The target is phage terminase Nu1 subunit, from Rhizobiaceae.

Target sequence: MKLTTAELALLLGLTTRRVNQLAEEGLVVRLGHGEFDGPQSIQRYVEHASNRGKDKETQIDKEREEARLKKEQADTQELKNAKLRKELLPVEEVSRVWSEQVSSIRSGLLAVVSRTRQRMSLSPEDALILDEEIRDAMTKLADGVDIYDADLGDLEEGDGDPSPASENQSVRMDGKGNSPT

Starting minibinder: SLLQLLHRAQFYAELTGDPGSPKSMKLYDEIIEEAEEADDDDEFAKQVLRIVKRLKKRAERAKADDDDDDD

The predicted pose of the binder on its target:
């Protein structure tokens, strides 16, 4: 069924100018100069209008969809931030508790010096030697911790070689990396 | 993992009592490099990075107090 531009415009409720624009966009079926396929043009326009990109109602629907998407994106971001805070809080708490426990270990070891001095009535010179030995042991423990074979560069070699002249360093470490154990 | 590296750096800093030492600072820097190599959307690595930078800044303040005697 062939329709003129004016007839198709009347059936669609559009201006003839708009019908020609739709023809240029391929949204109606033009058969020739001023001739259109009525059924196919109506069907194509109705399908296009349900998806709307350029009419006033299509603009309103697009704005509603954009607002819904923006809200959905904001809700997703809020959920992600809440999850992040949950993960950050455990990491920070674990880090803080770990630090506090290690600090308590250090304090406990240094307290051994104080208790031993009193119980054995150590001289100030002997108490100083004990304090130095405990601090040296803590430093060597800190250097020797290789929990996961991590590639931390030269961190393990630099401080794992205290002065070779330390009398008990060789006995405890069996020299420079030649431990019999 | 970044968490294990962080725990090792904290263990060293706390057990030696010298968080500003060159080795402690190197441990922090290595964690920072590893965390910065992670993907931009790795939120765990970003959190570890934030924690380590804070620890490093605190250690730098302790070292500065020894050098400048300004506090």
């Amino acid at each position: 069924m062939k329709l003129t531009t004016a007839e198709l415009a009347l059936l669609l409720g559009l201006t003839t100018r708009r019908v020609n624009q739709l023809a240029e966009e391929g949204l109606v079926v033009r058969l020739g100069h001023g001739e259109f396929d009525g059924p196919q043009s109506i069907q194509r326009y109705v399908e296009h209008a349900s998806n709307r990109g350029k009419d006033k109602e299509t603009q309103i629907d697009k704005e509603r969809e954009e607002a819904r998407l923006k809200k959905e994106q904001a809700d997703t971001q809020e959920l992600k931030n809440a999850k992040l805070r949950k993960e950050l809080l455990p990491v920070e708490e674990v880090s803080r508790v770990w630090s506090e426990q290690v600090s308590s270990i250090r304090s406990g070891l240094l307290a051994v010096v104080s208790r031993t001095r009193q119980r054995m009535s150590l001289s100030p010179e002997d108490a100083l030697i004990l304090d130095e030995e405990i601090r040296d042991a803590m430093t060597k423990l800190a250097d020797g911790v290789d929990i996961y074979d991590a590639d931390l560069g030269d961190l393990e070699e630099g401080d794992g070689d205290p002065s070779p002249a330390s009398e008990n360093q060789s006995v405890r470490m069996d020299g420079k990396g030649n431990s019999p154990t | 993992s970044l968490l294990q590296l962080l725990h090792r750096a904290q263990f060293y800093a706390e057990l030696t009592g010298d968080p500003g030492s060159p080795k402690s600072m190197k441990l922090y820097d290595e964690i920072i490099e590893e965390a910065e190599e992670a993907d931009d959307d790795d939120e765990f690595a970003k959190q570890v990075l934030r924690i380590v930078k804070r620890l490093k800044k605190r250690a730098e303040r302790a070292k500065a107090d020894d050098d400048d005697d300004d506090d």

Every structure and outcome described here is a model's prediction, not an experimental measurement.

## Candidate 1: F11L and R54Y

With binder mutations F11L and R54Y, predicted affinity falls sharply. In the parent, the best design so far, F11 on helix 1 rests against target W98, V102 and A142, and the smaller leucine no longer reaches A142. On helix 3, tyrosine gives up R54's salt bridge to target E92. Either loss could be responsible.

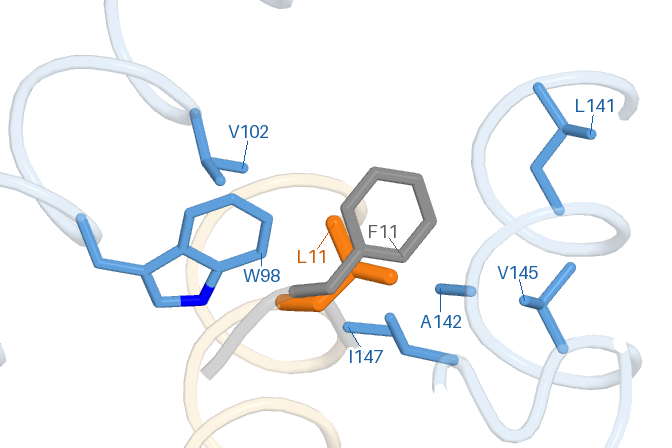
F11L, with the old side chain in gray, the new one in orange and target residues, including W98, V102 and A142, in blue. Here and below, any dashes link polar atoms that lie close in one sampled model; the discussion ignores those that don't recur across predictions.

## Candidate 2: L6F and R54Y

Pairing L6F with R54Y is predicted to be very harmful. The parent's L6 only grazes target S95, and the variant has no reliable docked position to inspect. R54Y is common to both candidates so far, which casts suspicion on it without isolating it.

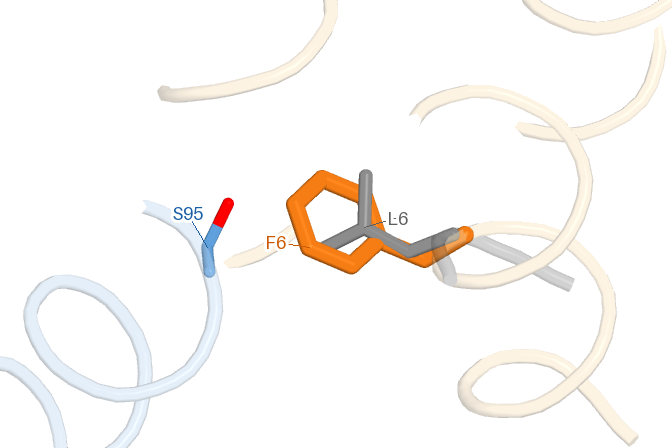
L6F beside target S95, overlaid on the parent's pose.

## Candidate 3: Y12R and E43L

Y12R and E43L leave predicted affinity about level. Arginine keeps Y12's contact with target A142 and turns its packing against D143 into a salt bridge. On helix 3, L43 touches target L88 as well as L84. But the binder shifts and its L15 loses target A142, perhaps offsetting those gains. The parent stays.

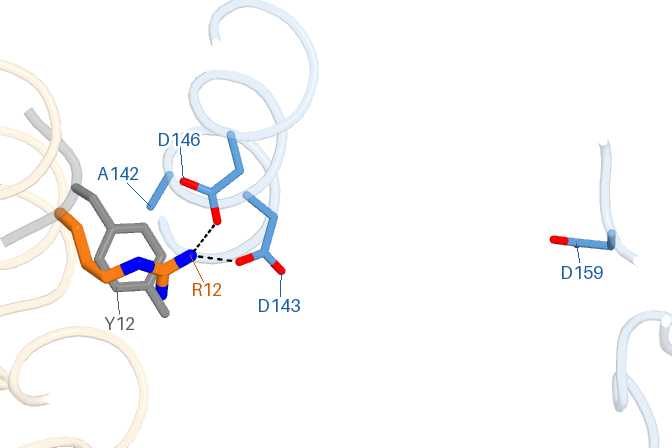
Y12R near target A142, D143 and D146.

## Candidate 4: Q4R, H7L, E14D and D67E

Together, Q4R, H7L, E14D and D67E are predicted to be helpful. L7 keeps histidine's packing and backbone hydrogen bond with target W98, while the shorter D14 still hydrogen-bonds to target S99 and touches V102. R4 merely brushes target P162, and position 67 stays out of contact.

Leucine may suit the broad tryptophan ring, but although the pose shifts, the contacts offer no clear explanation. All four mutations carry forward in the new parent.

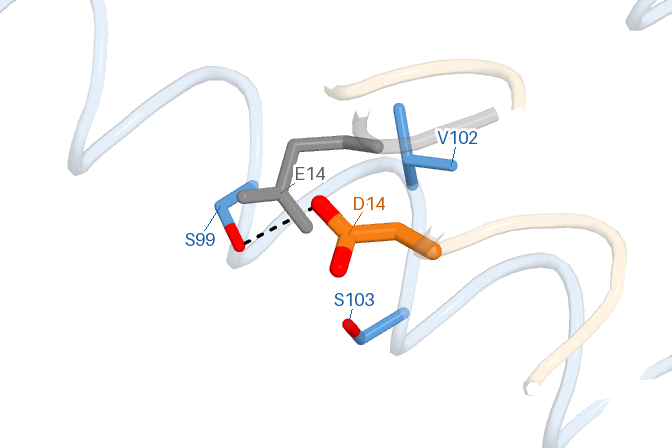
E14D beside target S99, V102 and S103.

## Candidate 5: Y12F, D14N, T16Y and R54Y

Combining Y12F, D14N, T16Y and R54Y sends predicted affinity far below the new parent's. No dependable pose emerges, so the old contacts are the only clues. The mutations strip a hydroxyl from the ring beside target A142, neutralize the partner of S99, add bulk where the binder's backbone meets target R106, and remove the charge facing E92.

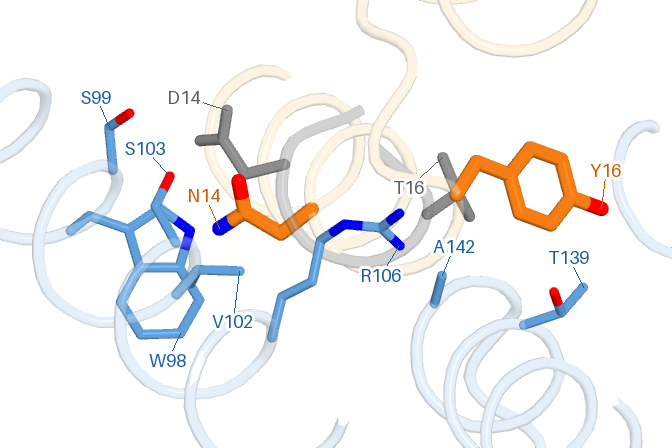
D14N and T16Y on the parent's pose, near target S99, V102 and R106.

## Candidate 6: D14I, K23L, Q47F and R54K

Predicted affinity falls steeply with D14I, K23L, Q47F and R54K, and the binder's placement becomes uncertain. Isoleucine cannot supply D14's side-chain hydrogen bond to target S99, nor can leucine replace the salt bridge from K23, on helix 2, to target D143. Those losses are plausible causes, though a ring near target V91 or a shorter positive side chain opposite E92 could also contribute.

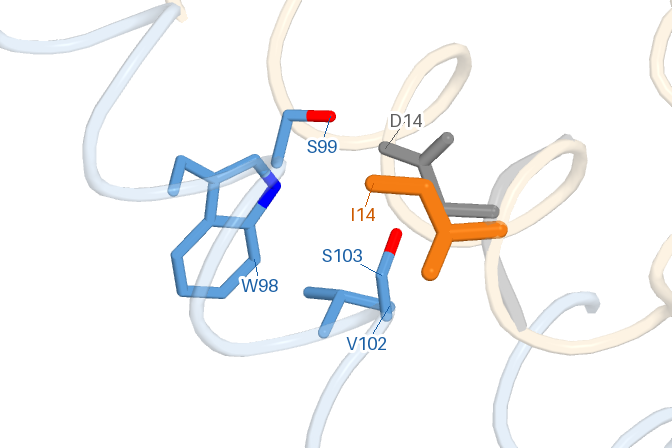
D14I overlaid on the parent's pose, with target W98, S99 and V102.

## Candidate 7: L27A and R54E

The pair L27A and R54E is predicted to be harmless, with no real gain. Reversing the charge at position 54 breaks the bridge to target E92, and as the binder moves, its F11 loses target A142. In exchange, A27 touches target I147, where leucine had no steady contact. Binder L5 also meets target Y148, and binder R8 reaches target V145 and the backbone of D146.

These contacts may compensate, so the R54 bridge appears dispensable in at least one pose. Neither mutation is kept.

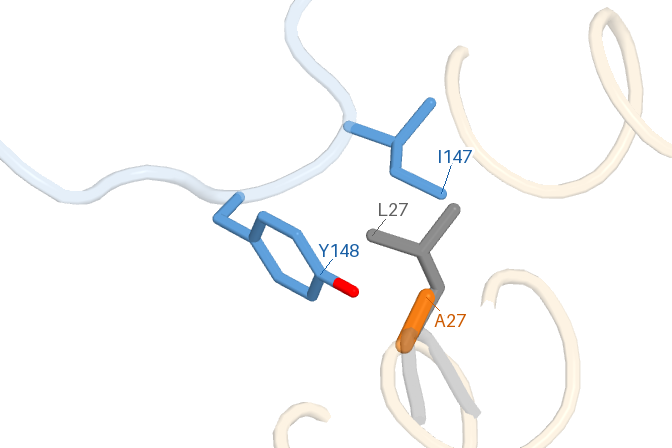
L27A near target I147 and Y148, with the parent laid onto the new pose.

## Candidate 8: F11I and L27F

With F11I and L27F, predicted affinity falls. Isoleucine stays on target W98 but trades V102 and A142 for V145 and I147, while F27 finds no lasting partner. In the shifted pose, binder R8 hydrogen-bonds to the target backbone at A142 and V145, apparently too little to compensate. Alongside candidate 1, this suggests that F11's ring spans the hydrophobic patch better than a smaller, branched side chain.

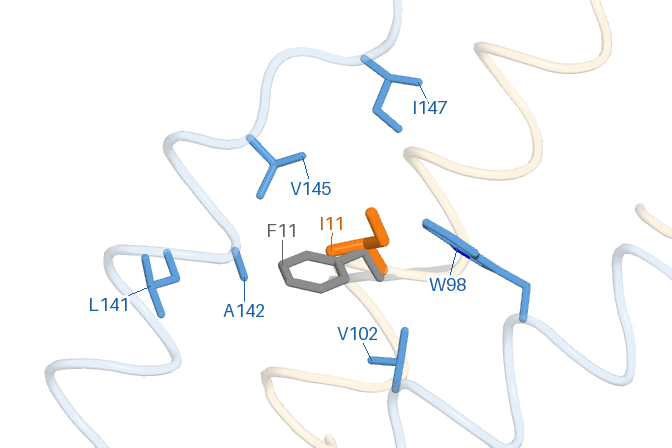
F11I among target W98, V102, A142, V145 and I147.

## Candidate 9: R8S, D14Y, L15Y and R54H

R8S, D14Y, L15Y and R54H are predicted to be very harmful as a set, and yield no trustworthy pose. In the parent, L15 nestles against target V102, R106 and M138, with D14 next door on target S99. Two tyrosines may crowd this stretch. Mostly uncharged histidine is also a poor partner for target E92, while serine replaces an arginine that only skims target D143.

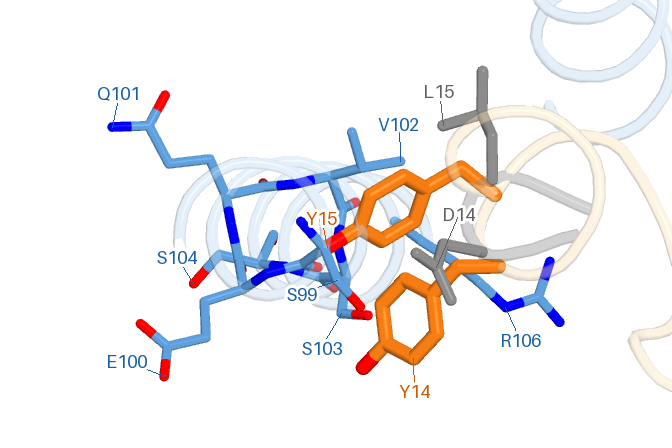
L15Y and D14Y on the parent's pose, beside target S99, V102 and R106.

## Candidate 10: Q10S and R54Q

Introducing Q10S and R54Q lowers predicted affinity. Binder Q10 lies against target S95 and W98, hydrogen-bonding to the side chain and backbone of S95, whereas the short serine hardly reaches either residue. Neutral Q54 lets go of target E92, and binder I51 slips off S95 as the pose moves. Both helices lose contacts, so the cost may be shared.

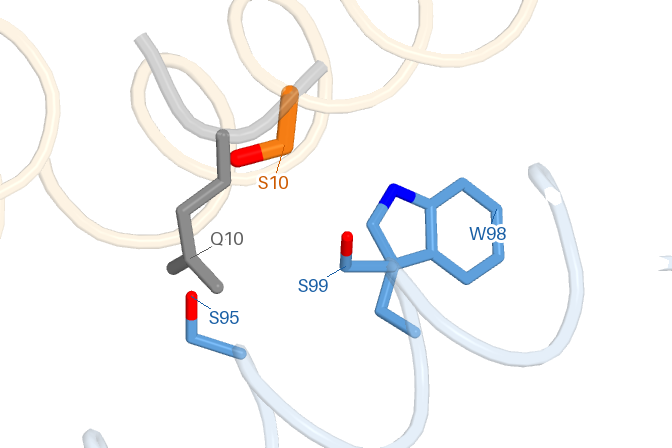
Q10S facing target S95, W98 and S99.

## Candidate 11: L7E, L15V, T16A and K23E

The mutations L7E, L15V, T16A and K23E bring a large fall in predicted affinity. The docking is unresolved, but chemistry suggests reasons. E7 puts a charge where leucine covered target W98, and E23 turns attraction to target D143 into likely repulsion. V15 shortens the reach toward target M138. T16A is harder to judge, since alanine can still make a backbone hydrogen bond to target R106.

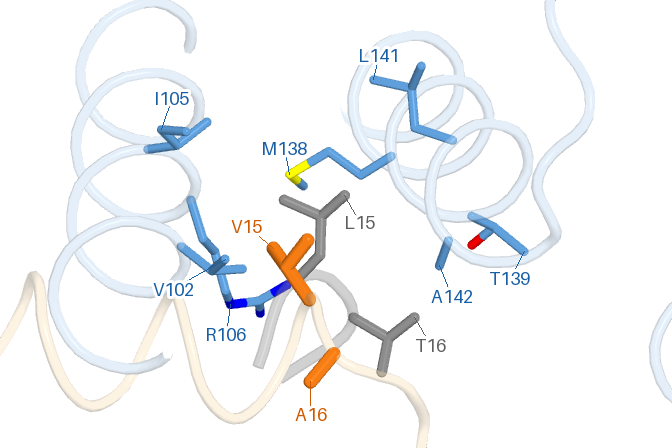
L15V and T16A overlaid on the parent's pose, near target V102, R106 and M138.

## Candidate 12: Q10L and R54Q

Q10L with R54Q is predicted to be harmful. Leucine preserves the packing against target S95 and W98 but cannot make glutamine's hydrogen bonds. Position 54 again loses target E92 and binder I51 loses S95, although the shifted binder's R8 gains contact with target V145 and a salt bridge to D146. Packing alone may be insufficient at position 10, but R54Q could explain both this result and candidate 10.

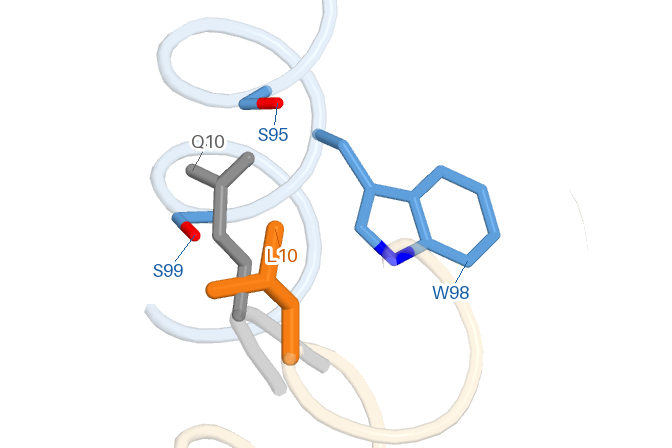
Q10L against target S95, W98 and S99.

## Candidate 13: L6K, D14E, L15I and R54K

Predicted affinity drops heavily under L6K, D14E, L15I and R54K. No convincing pose shows why. D14E restores a residue that bonded to target S99 in the starting design, and K54 keeps a positive charge for target E92. Isoleucine's branching may fit poorly between target V102 and M138, or K6 may be unwelcome near target V91. Even conservative-looking swaps can be costly in combination.

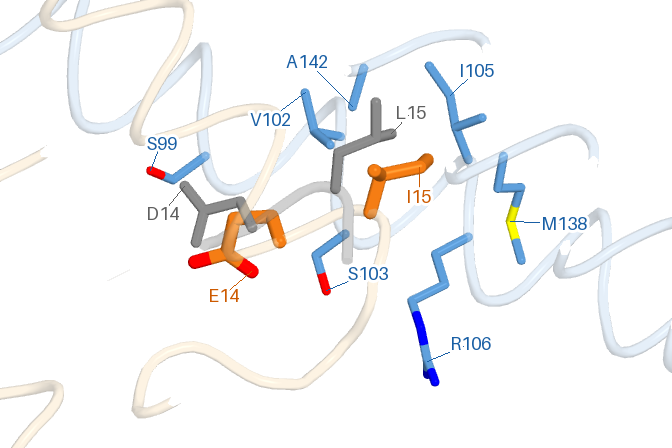
L15I and D14E with target S99, V102, R106 and M138.

## Candidate 14: E34A and A59G

With E34A and A59G, predicted affinity rises. The first removes a negative charge from helix 2, and the second removes a methyl group from helix 3. Neither position has steady target contact before or after, so direct contacts do not explain the gain. The pose shifts, suggesting an indirect effect. This candidate becomes the parent.

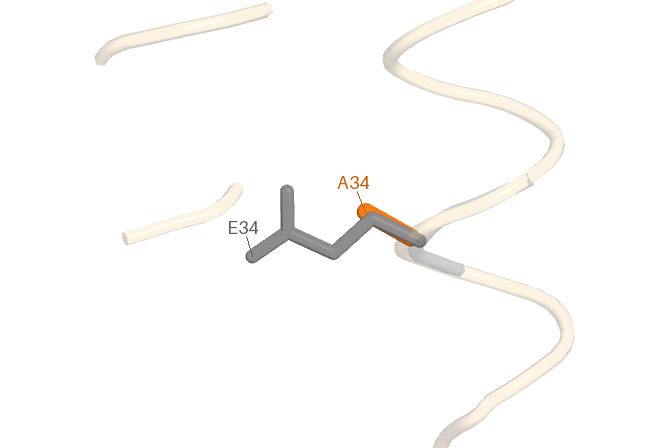
E34A, with the previous parent laid onto the new pose and no target residue close enough to draw.

## Candidate 15: G17Y and K23M

G17Y plus K23M is predicted to be very harmful, leaving the binder without a well-defined position. G17 sits in the loop after helix 1, just touching target R106, and tyrosine may crowd or strain that turn. Methionine resembles lysine in size but lacks the charge to pair with target D143.

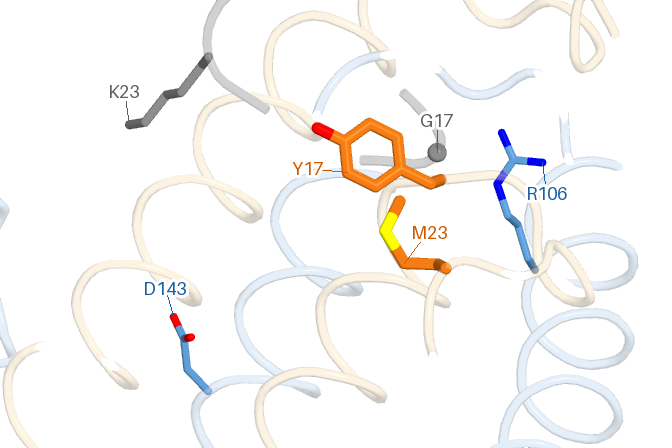
G17Y and K23M near target R106 and D143.

## What this target wants

The best design is candidate 14, carrying Q4R, H7L, E14D, E34A, A59G and D67E. It is predicted to bind better than the start, with a confidently modelled interface.

Final sequence: SLLRLLLRAQFYADLTGDPGSPKSMKLYDEIIEAAEEADDDDEFAKQVLRIVKRLKKRGERAKADDEDDDD

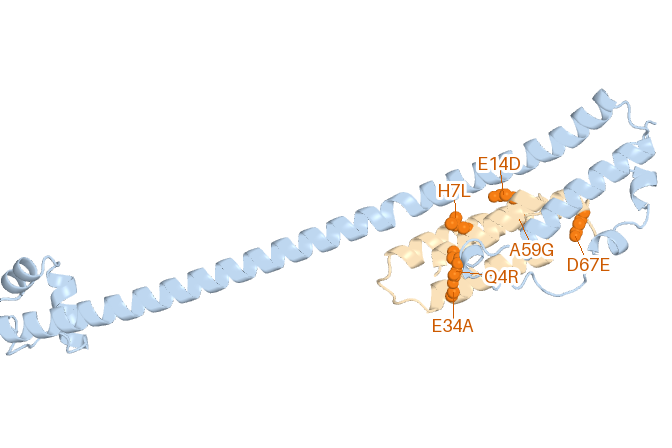
The final complex, with the target pale blue, the binder pale orange and the mutated side chains as orange spheres.

The predictions favor a hydrophobic face on binder helix 1: leucine at 7 against target W98 and Y148, phenylalanine at 11 across W98, V102, A142 and I147, and leucine at 15 against V102, M138 and A142. On helix 3, F44 and I51 cover target V91.

Around that core, they favor matched polar partners. Binder Q10 and D14 hydrogen-bond to target S95 and S99, and the backbone at 15 and 16 engages target R106. Positive side chains meet the target's acids, with K23 at D143 and both R50 and R54 at E92.

Because mutations always come in groups here, the warnings are inferences. The predictions argue against shrinking F11, reshaping L15, crowding the end of helix 1, or removing Q10's hydrogen bonds or K23's charge. Arginine is the safest choice at 54, where the only tolerated replacement comes with L27A and a shifted pose.